Q: The target is an HTH gntR-type domain-containing protein from Bacillota: MLAFDSFRMEEGVPIYLQIMRFVERSIAAGTARDQEELPSRRTLSAMLGVNPNTVQKAYRLLEEEGLMESRSGAKSVLTLDERKVRDVRTKLLEGEIAVLVAALKETGSSKEEALELVARLWDREGGEL

The starting nanobody, numbered sequentially along its chain, is: QLQLVETGGGLVKPGGSLRLSCVVSGFKVEYSAMAWVRQAPGKELEWVSSILAVFGYTYYEDSVKGRFTISTDNAKNTLYLQMSSLKPEDTAVYYCARVGQFYYYFGFGIDHWGQGTQVTVSS

The two are predicted to dock like this:
């Protein structure tokens, strides 16, 4: 069963989006696997202290994206393949990179300057900043 | 200082239209991830629409898709929400927000809010 122990609530963000993002980050990281069960809507509602309808909305949206299926007995399971995992990772990264690129454009940075910085940081070993 | 000032709310009949405006100072709307969010009394905050104008990215919650249009006027540093075919369910305080994250097409992680503008849809 996918664990929500590390879930941390943020103010100013719709709760159902935070639940979806947590599940999708777990998929992208490989800690949530195909056929893994999600907590029931009641269980997750109780764990997070949120309205069951909020959990239901998050789960419905995950199902609409093809990442989850409802099974008999009110069980919800992840339905993943390599393409779906790659697509989730790409969309998560694109969102972060788009905000970064917008900020770089505002400061007047060129594409070449931005790519050089990315390349340098990509090759940098940890421990010295 | 960063300021976001919403205007254009009011009372309107079902099926009516309103245009919300958010005049921004202290940062450029064109290069910022911006959102409209709303909250009805006793309800959770609901994301409505988001935009990252420099890339032309826009997104709409399913319940407003086809009825609402988010846009910017970058020269006036202003964010808009054109609302049409309004329903009683659209009654809420609407907030203009700058967001720090873009998840799929949702803008969230609000770091600045406006004061909000009330929209009331009733007979």
């Amino acid at each position: 069963m996918l664990a929500f122990d590390s879930f941390r609530m943020e103010e100013g963000v719709p709760i159902y989006l935070q639940i979806m993002r947590f599940v999708e980050r777990s998929i992208a990281a490989g800690t949530a696997r195909d056929q893994e069960e999600l907590p029931s809507r009641r269980t997750l509602s109780a764990m997070l202290g949120v309205n069951p309808n909020t959990v239901q909305k998050a789960y419905r949206l995950l199902e609409e994206e093809g990442l989850m299926e409802s099974r008999s007995g009110a069980k919800s399971v992840l339905t993943l393949d390599e393409r779906k995992v790659r697509d989730v990772r790409t969309k998560l990264l694109e969102g972060e990179i788009a905000v970064l690129v917008a900020a770089l454009k505002e400061t007047g940075s060129s594409k070449e300057e931005a790519l050089e910085l990315v390349a340098r940081l990509w090759d940098r070993e940890g421990g010295e900043l | 200082q960063l300021q976001l000032v919403e205007t254009g709310g009011g009372l309107v009949k079902p099926g009516g239209s309103l245009r919300l405006s958010c005049v921004v100072s202290g940062f450029k709307v064109e290069y910022s991830a911006m959102a409209w969010v709303r909250q009805a009394p006793g309800k959770e905050l609901e994301w409505v629409s988001s935009i990252l104008a420099v890339f032309g990215y826009t997104y709409y919650e399913d319940s407003v898709k086809g009825r609402f249009t988010i846009s910017t006027d970058n020269a006036k540093n202003t964010l808009y929400l054109q609302m049409s075919s309004l329903k009683p369910e659209d009654t809420a305080v609407y907030y203009c927000a700058r967001v720090g994250q873009f998840y799929y097409y949702f803008g969230f992680g609000i770091d600045h809010w406006g004061q909000g503008t009330q929209v009331t849809v009733s007979s």

A: Every structure here is a prediction, and every effect on binding is computed from the modelled interface rather than measured.

Q: What does F102L/G107P in the nanobody's CDR3 do?

A: This mutant is more likely to bind, by the model, and becomes the incumbent. L102 rests against target G95 as the phenylalanine does, while P107 reaches target L17 from a position where glycine has no consistent partner. Binder Q101 switches its hydrogen bond from target R21 to R25, and the backbone of binder F108 takes up R21, although binder E61 loses its salt bridge to target K57. Proline may stiffen the loop while adding nonpolar contact, but neither replacement can be credited alone.

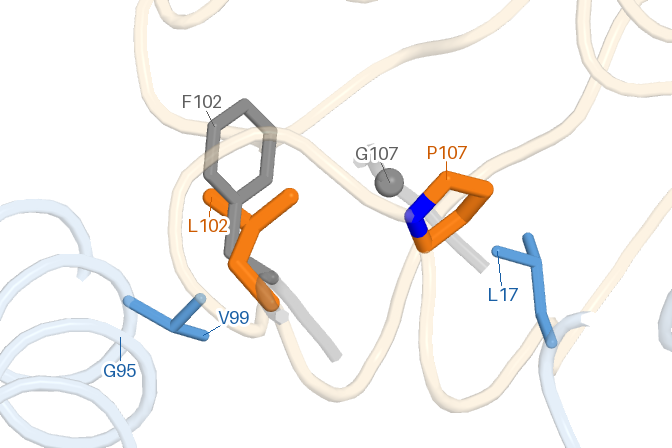
F102L/G107P beside target L17, G95 and V99, with old side chains gray, new ones orange and target residues blue. Only one of the repeated predictions is pictured each time, with dashes for its possible hydrogen bonds; the text follows the consensus of the predictions, so the two can differ.

Q: What about Q101K/L102Y in the same loop?

A: Predicted binding becomes far less likely, so the incumbent stays. K101 gives up glutamine's hydrogen bond to target R25, and Y102 only grazes target E96 and V99 where leucine lies against G95. Binder Y103 also loses target E24 and K91. Lysine may be repelled by the arginine, or tyrosine may fit poorly; the pair leaves this unresolved.

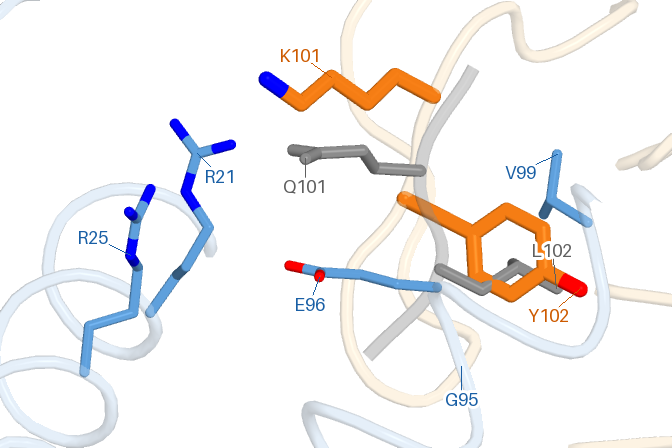
Q101K/L102Y with target R21, R25, G95, E96 and V99.

Q: And G109S, further along CDR3?

A: The model makes this mutant more likely to bind, and it is carried forward. Glycine brushes target V13, and serine only adds a light touch on R21. The clearer change is at binder Y103, which gains packing against target M20 and E65 and a hydrogen bond to E65. Serine is less flexible than glycine, so it may help indirectly by settling the loop.

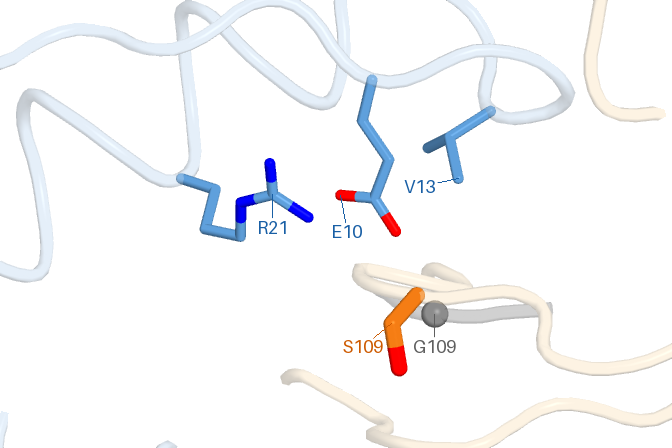
G109S with target E10, V13 and R21.

Q: How does Y103D, in the middle of CDR3, fare?

A: It is far less likely to bind in the prediction, and is dropped. Tyrosine lies among target M20, E24, E65, K91 and L92, hydrogen bonding to both glutamates. Aspartate leaves that pocket for salt bridges with target R21 and R25. Contacts elsewhere go too, including the backbone hydrogen bond between framework W47 and target Y16. The new charge pairs apparently cannot make up for the vacated pocket.

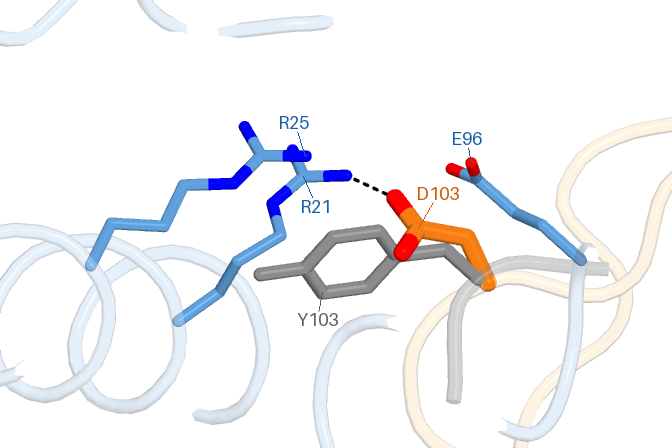
Y103D with target R21, R25 and E96, the old binder superimposed on the new pose.

Q: What happens with A33L in CDR1?

A: The modelled chance of binding falls sharply, and alanine stays. It has no stable target contact, whereas leucine reaches target V99. Meanwhile binder Q101 loses its hydrogen bond to target R25, and binder Y103 lets go of target E65. The extra bulk plausibly displaces CDR3, costing more than the new contact brings.

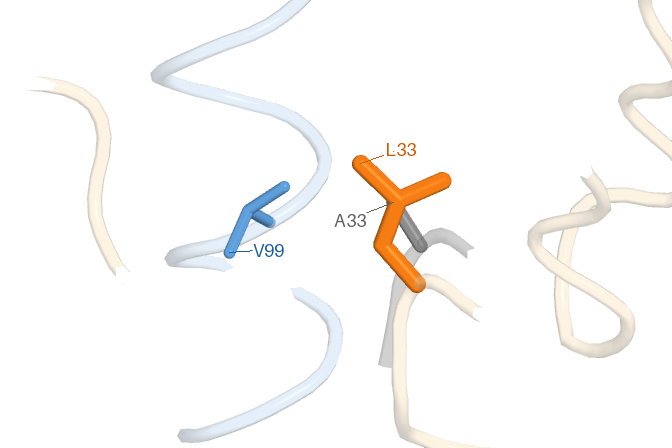
A33L beside target V99.

Q: Back in CDR3, what does Y103K give?

A: A mutant much less likely to bind than the incumbent, by the model. Lysine forms salt bridges with target E24 and E65 and still meets L92, but lacks tyrosine's broader packing, including that against M20 and K91. Matching the pocket's charge seems insufficient without a ring to fill it.

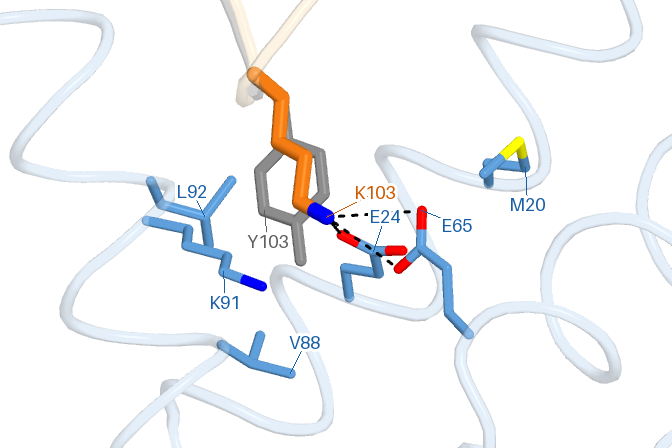
Y103K among target M20, E24, E65, K91 and L92.

Q: How about F108I, also in CDR3?

A: Binding is predicted to be less likely, so phenylalanine is kept. Its ring spans target M20, R21 and L92. Isoleucine preserves the backbone hydrogen bond and packing with R21 but loses M20 and L92. Although also hydrophobic, the shorter, branched side chain probably cannot reach across this patch.

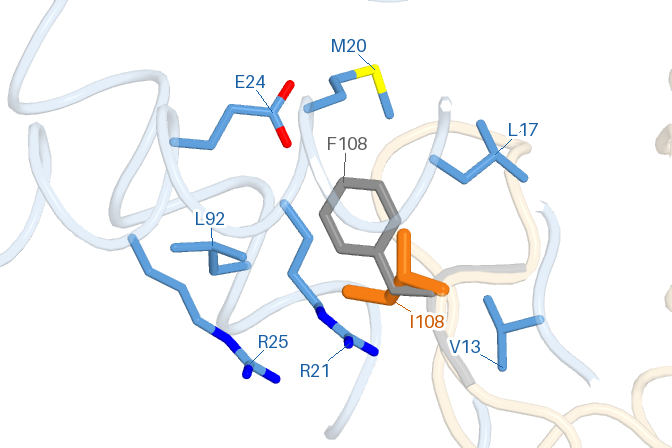
F108I with target L17, M20, R21 and L92.

Q: What comes of V54K/I110L, in CDR2 and CDR3 respectively?

A: The model rates it less likely to bind, and neither replacement is retained. Valine sits against target A102 and K105, while lysine keeps only K105, bringing like charges together. L110 meets target V13 just as isoleucine does. Binder F55 also loses target K105, and binder Y103 loses its packing with target M20 and its hydrogen bond to E65. The lysine is a plausible cause, but its effect is not isolated.

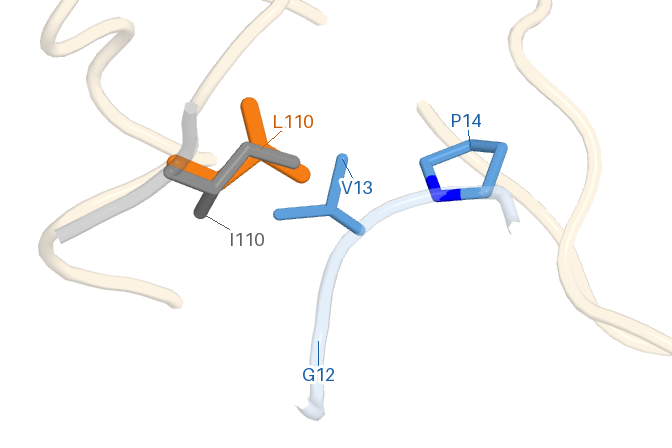
I110L with target G12, V13 and P14.

Q: And Y31K in CDR1?

A: Far less likely to bind, the model says, so the incumbent stands. Tyrosine lies along a target helix at A102, K105 and E106; lysine touches only E106. Binder K28, L52 and F55 also lose contacts along that helix. The ring may help seat CDR1 and CDR2 together, which a positive charge near a glutamate does not seem to do.

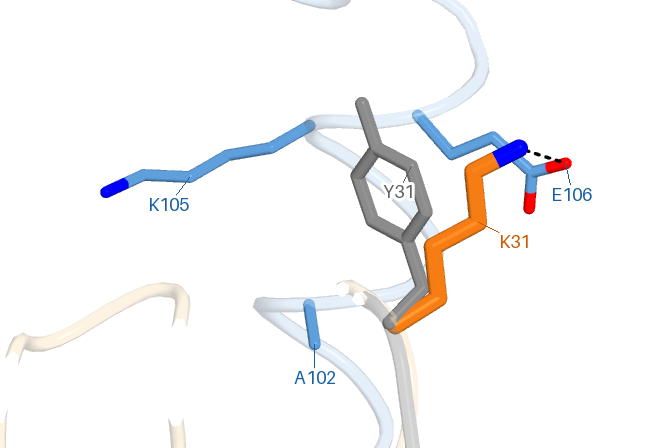
Y31K with target A102, K105 and E106.

Q: What does Y103N do in CDR3?

A: It lowers the computed likelihood of binding and is set aside. Asparagine keeps the hydrogen bond to target E24 and the contact with L92, but not tyrosine's reach to M20, E65 and K91. Binder F108 also trades target M20 for L17. The setback is smaller than with aspartate or lysine, suggesting that a neutral side chain is better tolerated, though none of them matches the aromatic one.

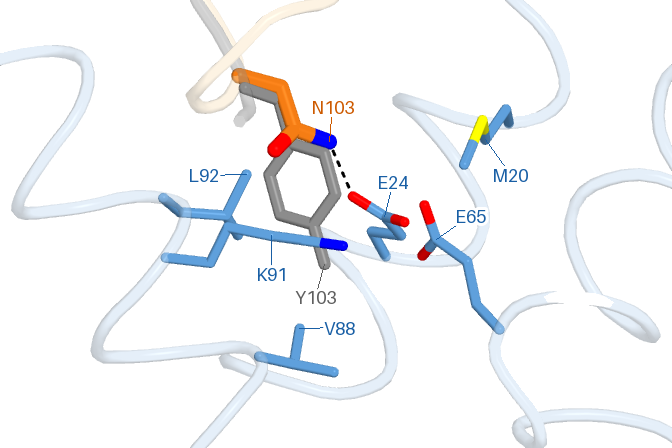
Y103N among target M20, E24, E65, K91 and L92.

Q: How does nearby Q101Y compare with the incumbent?

A: It comes out less likely to bind in the model, so glutamine remains. Glutamine hydrogen bonds to target R25 and E96. Tyrosine instead bonds to the backbone of target L92 and leans on G95 and E96. Binder Y103 loses packing with target E65, and binder F108 with target L92, so accommodating the ring may disturb its neighbours.

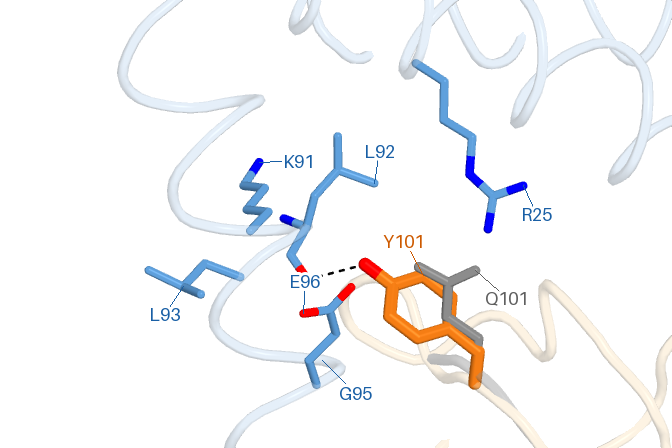
Q101Y with target R25, L92, G95 and E96.

Q: What about L52F in CDR2?

A: By the model, binding is more likely, and this mutant takes over as the incumbent. Leucine touches only target A98, while phenylalanine covers A98, V99 and A102, although binder Y31 gives up its own contact with A102. These small nonpolar side chains form a helix face that probably suits a broad, flat ring.

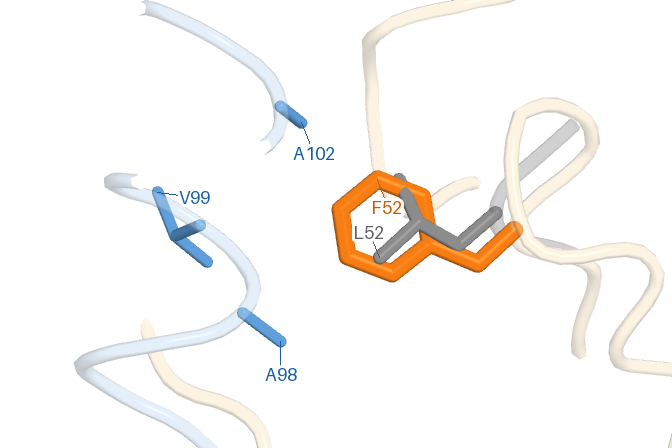
L52F with target A98, V99 and A102.

Q: What is the effect of I110Y in CDR3?

A: The predicted chance of binding drops, and isoleucine is kept. Either side chain rests on target V13, so the larger one gains no partner, while binder F108 loses target L92. The added bulk may nudge the loop away from its preferred fit.

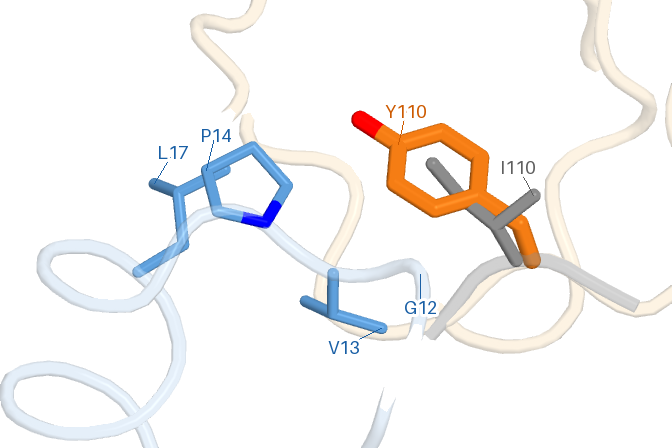
I110Y with target G12, V13, P14 and L17.

Q: And F106W in that loop?

A: It is about as likely to bind as the incumbent, by the model, and is not adopted. Both rings contact target L17 and M20, but tryptophan exchanges L61 for E65. Binder Y103 in turn loses target M20 and E65. The larger ring seems to take over some of its neighbour's surface with no net benefit.

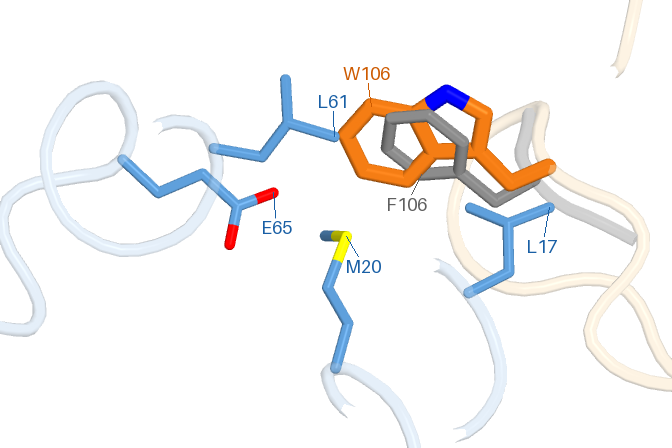
F106W with target L17, M20, L61 and E65.

Q: What does Q101Y do now that the binder carries F52?

A: The modelled likelihood of binding is essentially unchanged, so glutamine stays. Here tyrosine preserves the hydrogen bond to target R25 and adds packing against G95 and E96, while binder F52 loses target V99. Keeping R25 may be why the replacement is tolerated here and not earlier. The same replacement can behave differently as the rest of the binder changes.

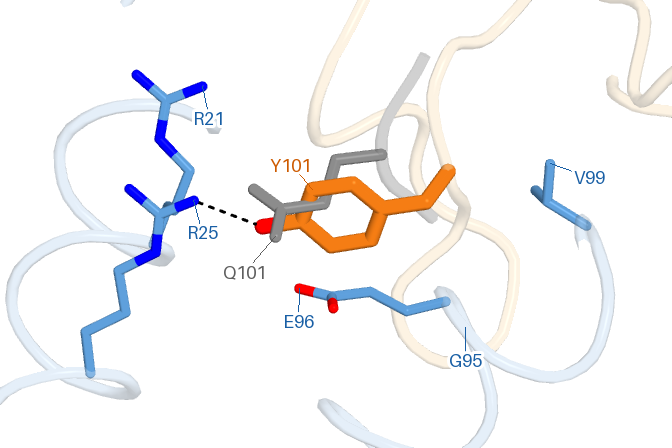
Q101Y with target R21, R25, G95, E96 and V99.

Q: How does G56D/L102F, spanning CDR2 and CDR3, turn out?

A: It is neither clearly more nor less likely to bind in the prediction, and the incumbent holds. Binder position 56 has no lasting target contact either way, and both leucine and phenylalanine at 102 merely skim target K91 and G95. Binder Q101 gains hydrogen bonds to target E96 and the L92 backbone, and framework L45 meets target V13, but binder Y103 loses its hydrogen bond to target E24. These shifts may cancel out.

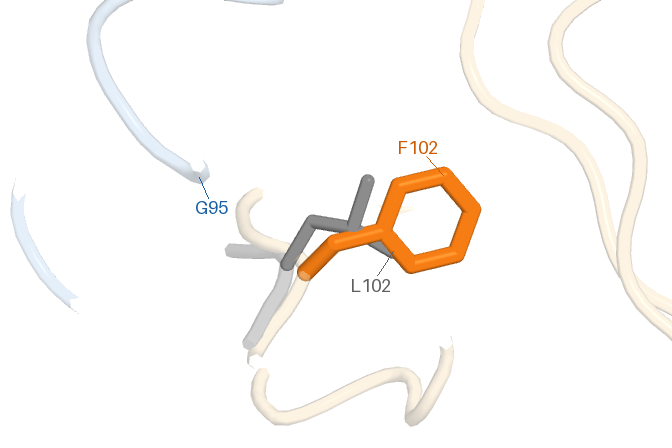
L102F beside target G95.

Q: Which design is best overall?

A: The one carrying L52F/F102L/G107P/G109S, which the model finds far more likely to bind than the start, with a confidently predicted interface. Its sequence is: QLQLVETGGGLVKPGGSLRLSCVVSGFKVEYSAMAWVRQAPGKELEWVSSIFAVFGYTYYEDSVKGRFTISTDNAKNTLYLQMSSLKPEDTAVYYCARVGQLYYYFPFSIDHWGQGTQVTVSS

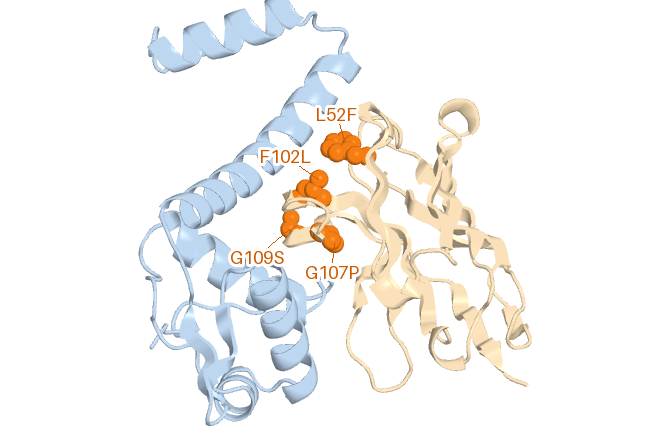
The whole final complex, with the target pale blue, the binder pale orange and the side chains of L52F/F102L/G107P/G109S as orange spheres.

Q: What does this target want from a binder?

A: The predictions favor aromatic side chains on two patches. In CDR3, Y103 fills the pocket around target M20, K91 and L92 while hydrogen bonding to E24 and E65. Binder F106 and F108 cover the adjoining surface around target L17, M20 and R21. The favored loop also has proline at 107, serine at 109, a neutral hydrogen-bonding partner for target R25 at 101, and isoleucine at 110 against target V13.

On the target helix running through A98 to E106, the model prefers binder Y31 and F52, with V54 and F55 alongside. Framework residues add contacts that no mutant tests directly, such as the salt bridge from binder E46 to target K57.

The predictions argue against trading the rings at binder 31 and 103 for charges, even when salt bridges form, against smaller side chains at 103 and 108, and against extra bulk at 33 or 110. A new contact is best weighed against what its neighbours lose, especially around binder Y103 and F108.